# Redesigning a minibinder against glutathione peroxidase

Our target is glutathione peroxidase from Bacteroidota.

Target sequence: MKRLTIIVMAFFMLSFQTGSKSIYDFTVKDINGQDFHFSSLKGKRFMIVNVASKCHYTPQYKDLEALYQKYKNTGFEIVAFPANNFLWQEPGSNEEIKEFCTSNFHVSFKMMSKISVKGKNQAPIYAWLTQSEQNGKMSSKVKWNFQKYLIDENGNLVAYFSPSTSPNAAAITHWIETGELKLK

Starting binder: ELKAEIVDTEPLDDDFESFLAKLRDLKTGEIYKVRLTRADYEALEGMNYEQQVRYLERKHKEQEAADNQ

A model of the two together, with the target as the first chain:
């Protein structure tokens, strides 16, 4: 009688694109202030995650780095956005955030410049991730730091996972390896 | 002058309706816990750090009084 498929549900869908923007059309600033074009990720599976340095879940940086190291040679990427939207848990500058990540967790995956992930100043990429009319798949709210979004090699949003879900959860690693998300 | 610092805030459910804040008393070093509702979270979002610490100190005193009733 186990049914909680909704928490971090992916739809195994017929791949509807309803005329929404492509994720590959976005350009953001990386943590060094340089342009990062999402089109550079064409053909790759990747995870987008909002992060913070002063959060109960900040130790997940270690799991994110381990996940990246395990799958980077397959083309898998992690794109992390620092965000100060959850109780001032990311107040620092991009330089301070970069130093924190490097010094404490030796992060080697892609870190972006700090953005807003909710509210009236929500960055366009997060509007895309959270609004089904933009991404063509599903709506969501970013509930806390370390919420994970999975994007397939064709630029389709596949699923999102709760902040409390480990980046190394079996559903995530299985999807990275096979392209298949098991909904249970 | 602040008498505590925020050490951690932990969501207690996947719907993010309740939270546990942990503060360190700066005089004694002791860690104490403050239970927070969604309404508390929303109030805290509008505050700077000093205001947040004062809010949590006040909330803790209220909870101690209630727990001792």

Every structure here is a computed model of the complex, and every binding outcome is a prediction drawn from it, not a measurement.

## Thr9Phe + Glu10Gly + Glu50Lys

We begin with Thr9Phe + Glu10Gly + Glu50Lys in the binder, and computed binding goes down. In the starting design, our incumbent, Thr9 on the first strand rests against target Leu87 and Trp144, and Glu10 against target His56. Glu50, in the binder's second helix, has no lasting contact. The variant cannot be placed reliably on the target, and we cannot single out one replacement for blame.

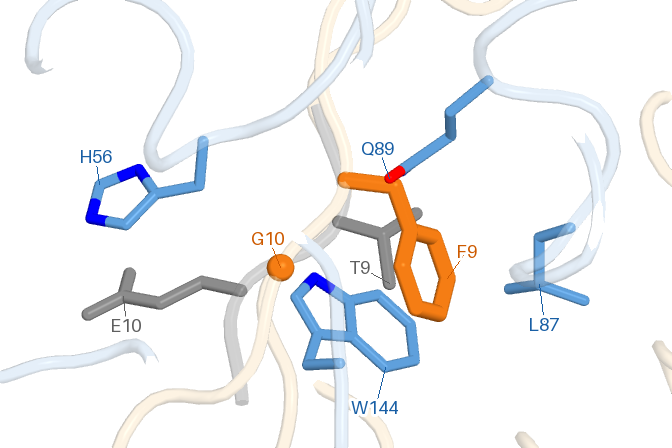
Thr9Phe and Glu10Gly, with old side chains gray, new ones orange, and target His56, Leu87, Gln89 and Trp144 blue. Each close-up shows one of several predicted models, with close polar atoms joined by dashes; the discussion ignores those that don't recur across predictions.

## Asp8His

Next, on the same strand, Asp8His is predicted to be harmful. Asp8 lies against target His56 and hydrogen-bonds to both its backbone and its side chain. With histidine, the model finds no convincing arrangement, perhaps because a ring cannot reproduce the bonds of a small carboxylate. We keep Asp8.

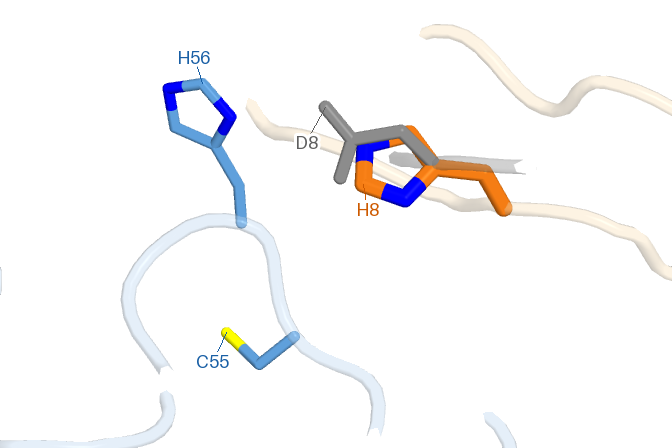
Asp8His beside target Cys55 and His56.

## Glu10Tyr + Pro11Ala + Phe16His

With Glu10Tyr + Pro11Ala + Phe16His, the design is less likely to bind, by the model. In the incumbent, Glu10 meets target His56, Pro11 meets target Tyr57 and Trp144, and Phe16 reaches from a loop to target Lys143, Trp144 and Pro163. The variant's placement is uncertain, so we cannot tell which contact matters most. The incumbent stays.

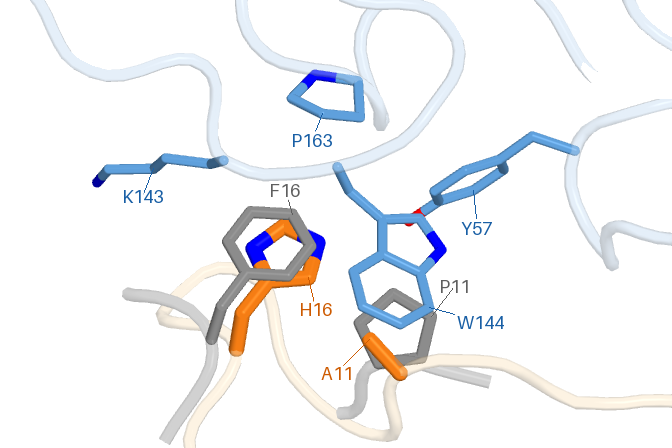
Phe16His and Pro11Ala with target Tyr57, Lys143, Trp144 and Pro163.

## Gln52Glu

Over in the second helix, Gln52Glu leaves computed binding about the same. The glutamine only grazes target Leu87 and Trp88, while the glutamate settles against Leu87. A charge presumably has little to offer these hydrophobic neighbours, and the replacement is not carried forward.

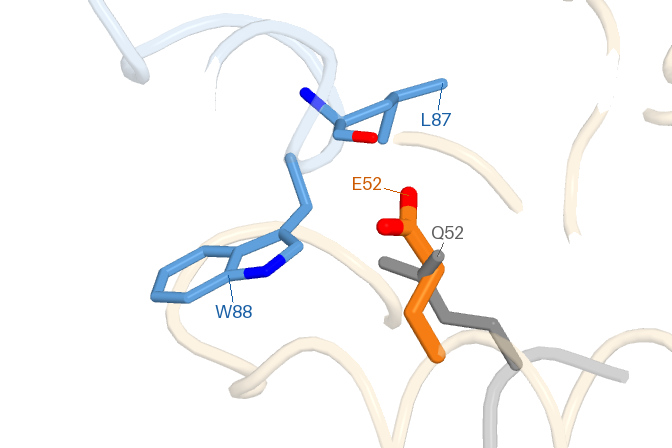
Gln52Glu near target Leu87 and Trp88.

## Pro11Arg

Back on the first strand, computed binding falls with Pro11Arg. Proline fits its compact ring against target Tyr57 and Trp144, whereas the arginine variant has no dependable position on the target. A long, charged side chain may suit this aromatic patch poorly, or the backbone may need proline's rigidity. Pro11 remains.

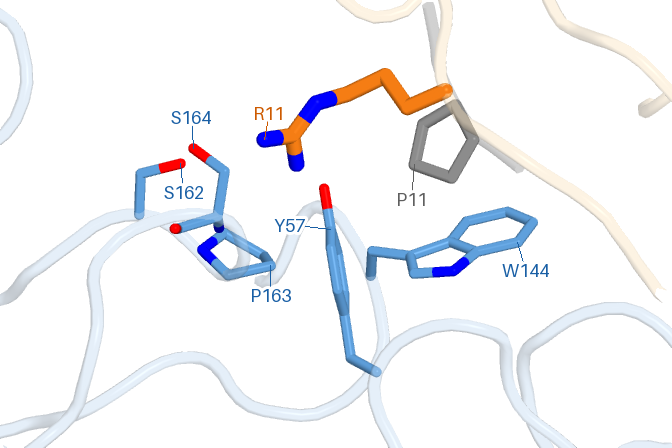
Pro11Arg, overlaid on the earlier design's pose, with target Tyr57, Trp144, Ser162, Pro163 and Ser164.

## Gln52Met

Now take Gln52Met, which is predicted to be helpful. Where glutamine brushes past target Leu87 and Trp88, methionine nestles against both. Compare the glutamate, which engages only Leu87: a flexible, nonpolar side chain seems the better match for a leucine and an indole ring. This variant becomes the incumbent.

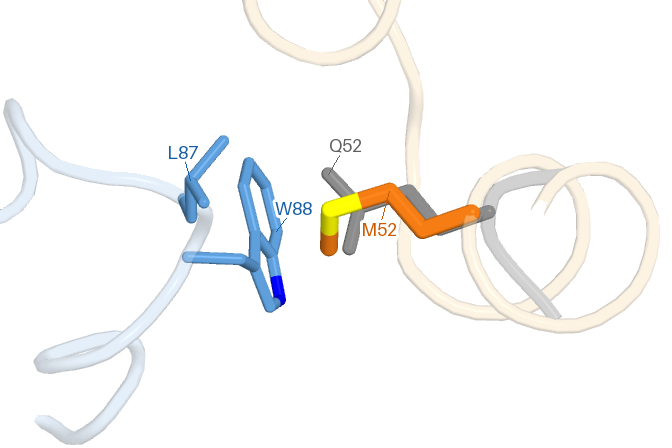
Gln52Met beside target Leu87 and Trp88.

## Phe19Gln

On the second strand, Phe19Gln makes the design far less likely to bind, by the model. Phe19 leans on target Trp144, and with glutamine no trustworthy complex emerges. A polar amide probably removes hydrophobic cover from the tryptophan, and might also unsettle the binder's own fold. We set this variant aside.

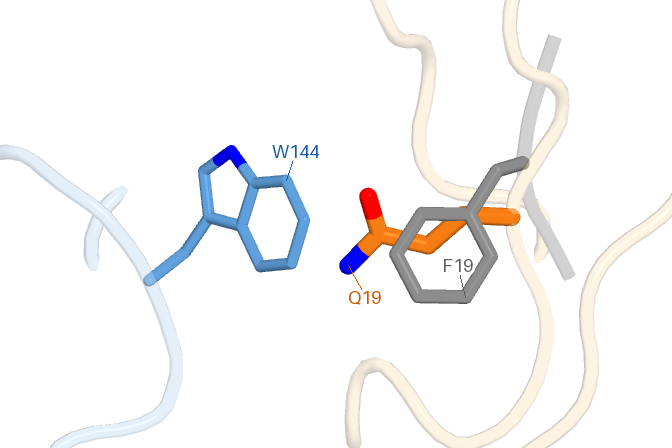
Phe19Gln next to target Trp144.

## Thr9Asn

With Thr9Asn, computed binding goes down. Asparagine keeps threonine's contacts with target Leu87 and Trp144 and adds target Gln89, while its backbone hydrogen-bonds to that of target His56. Binder Tyr41 also picks up target Phe86.

But look at the cost. Binder Asp8 loses its packing and side-chain hydrogen bond with target His56, and binder Asp14 loses its hydrogen bond to target Ser164. Those losses, with a polar group between hydrophobic residues, may outweigh the gains. The incumbent holds.

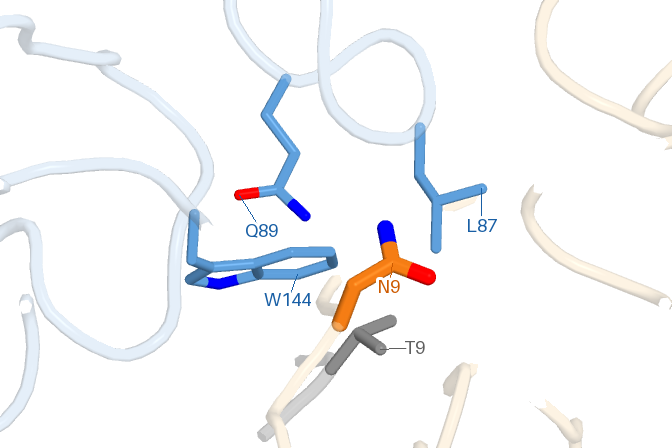
Thr9Asn among target Leu87, Gln89 and Trp144.

## Thr9Ile

At the same position, Thr9Ile sends computed binding sharply up. Isoleucine touches target Leu87 and Trp144, just as threonine does, so the contacts alone do not explain the jump. Chemistry offers a suggestion: isoleucine keeps the beta branching that suits a strand, but trades a hydroxyl for more nonpolar surface. Ile9 joins Met52 in the incumbent.

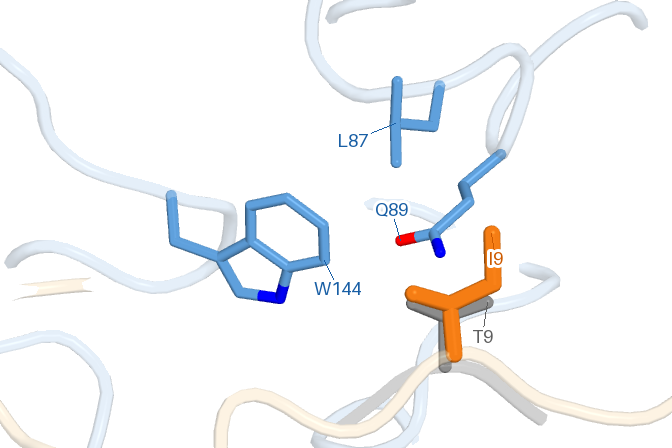
Thr9Ile among target Leu87, Gln89 and Trp144.

## Asp8Ser + Ile9Met + Gln63Asn

The combination Asp8Ser + Ile9Met + Gln63Asn is predicted to be very harmful. It gives up the carboxylate bonded to target His56 and the branched side chain against target Leu87 and Trp144, and the model cannot seat it with confidence. Binder Gln63, in the second helix, has no persistent target contact, so suspicion falls on the strand replacements, though neither is isolated. None is retained.

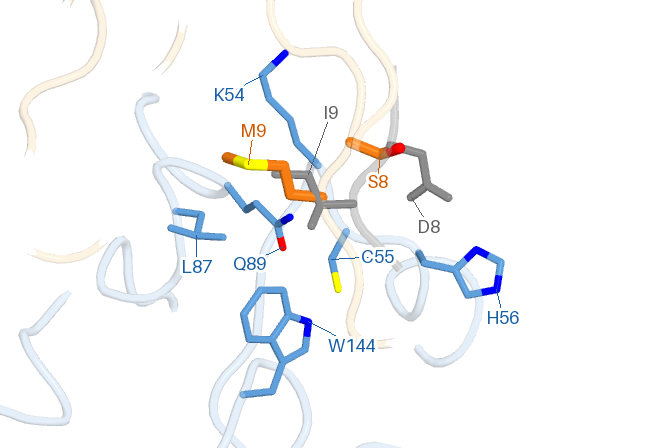
Ile9Met and Asp8Ser with target Lys54, Cys55, His56, Leu87, Gln89 and Trp144.

## Asp8Asn

What about Asp8Asn? Computed binding drops steeply. Aspartate touches and hydrogen-bonds to target His56, but asparagine, nearly the same shape, holds no stable contact. Binder Ile9 gains a backbone hydrogen bond with target Gln89 yet leaves target Trp144, and binder Leu44 leaves target Leu87. Together with the histidine result, this suggests that the carboxylate itself anchors the strand. Asp8 stays.

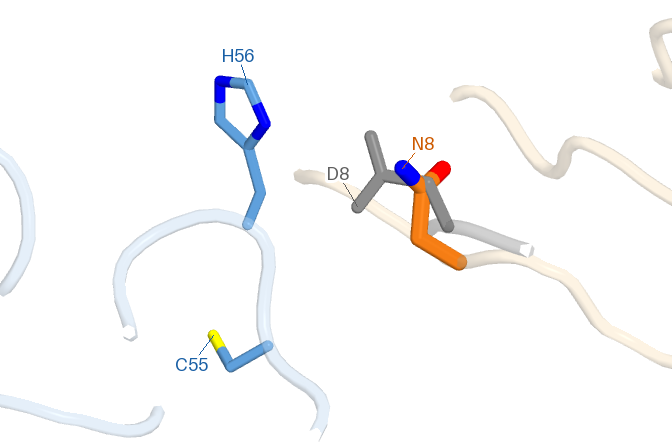
Asp8Asn beside target Cys55 and His56.

## Phe16Val

In the loop, Phe16Val leaves the design less likely to bind, by the model. Valine still reaches target Lys143 and Trp144, but misses target Pro163, which phenylalanine covers. In this incumbent, the smaller side chain apparently gives up surface without compensation, so we continue with Phe16.

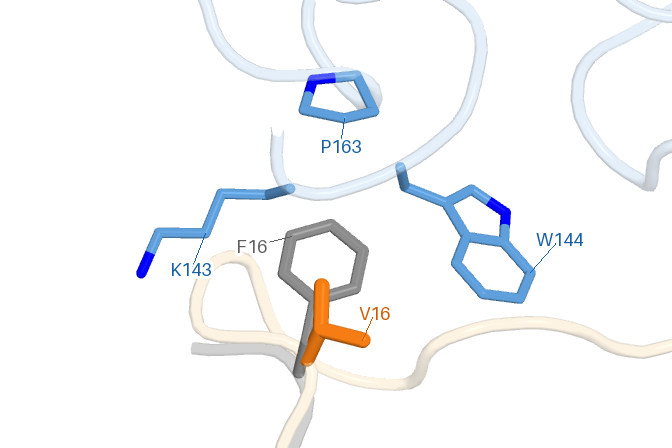
Phe16Val with target Lys143, Trp144 and Pro163.

## Glu10Ala

Glu10Ala, on the first strand, is predicted to be harmful. Alanine still touches target His56, and the changes appear elsewhere. Binder Ile9 gains a backbone hydrogen bond with target Gln89, while both it and binder Phe19 part from target Trp144. Glutamate may help position the binder for that hydrophobic packing, and we keep it.

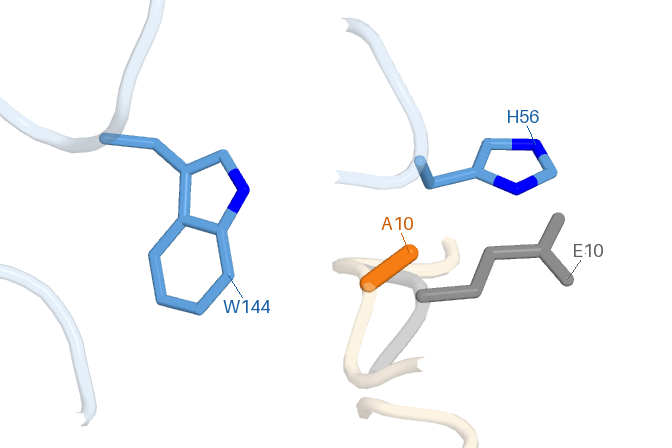
Glu10Ala with target His56 and Trp144.

## Asp15Glu + Phe16Val + Phe19Leu

With Asp15Glu + Phe16Val + Phe19Leu, computed binding goes up. The loop's Asp15 forms a salt bridge with target Lys143 in the starting design, but has no firm contact in the incumbent. The longer glutamate restores that bridge. Val16 keeps only target Trp144 of phenylalanine's partners, and Leu19 preserves a nonpolar contact with the same ring. Binder Glu10 and Asp14 gain hydrogen bonds to target His56 and Ser162, respectively, while binder Tyr41 loses its bond to target Lys118.

Remember that Phe16Val alone lowers computed binding. Its companions may offset that cost or change how the loop sits, but we cannot divide the credit. All three go forward.

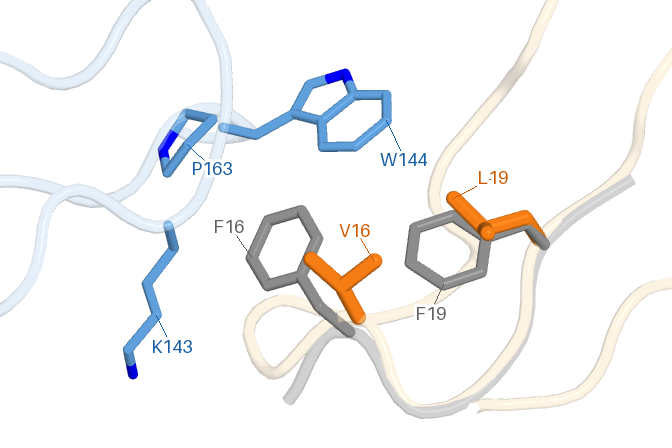
Phe16Val and Phe19Leu with target Lys143, Trp144 and Pro163.

## Glu45Asp

In the first helix, Glu45Asp is predicted to be harmless, with no real gain. Either acid forms a salt bridge with target Lys118, whose flexible side chain probably absorbs the difference in length. The incumbent keeps Glu45.

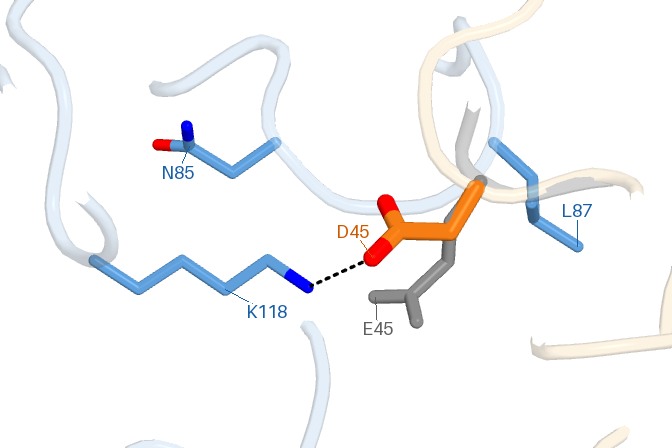
Glu45Asp near target Asn85, Leu87 and Lys118.

## Thr9Ile + Asp15Glu + Phe16Val + Phe19Leu + Gln52Met

These replacements make up our best design. By the model, it is far more likely to bind than the starting binder, and its interface is predicted with confidence.

Final binder: ELKAEIVDIEPLDDEVESLLAKLRDLKTGEIYKVRLTRADYEALEGMNYEQMVRYLERKHKEQEAADNQ

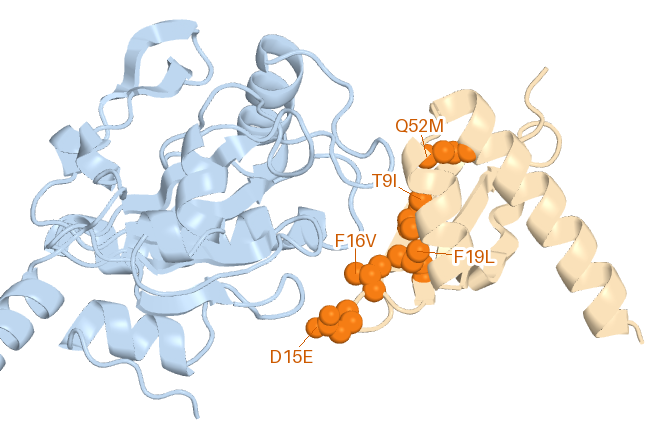
The whole final complex, with the target pale blue, the binder pale orange, and side chains that differ from the start as orange spheres.

So what does this target want? The predictions favor nonpolar cover for its Leu87, Trp88 and Trp144. On the binder, that means branched Ile9 above all, flexible Met52, compact Pro11, and hydrophobic residues at 16 and 19, where valine and leucine are favored as a set with Glu15. Binder Tyr41, Leu44 and Tyr49 add to this cover, although no variant tests them.

Around that patch, the predictions favor acidic binder residues: Asp8 and Glu10 at target His56, Glu15 at target Lys143, and either acid at position 45 for target Lys118. Binder Asp14, also untested, hydrogen-bonds to target Ser162 and Ser164. The predictions argue against removing the carboxylate at binder position 8 or 10, putting a polar amide at 9 or 19, or placing arginine at 11.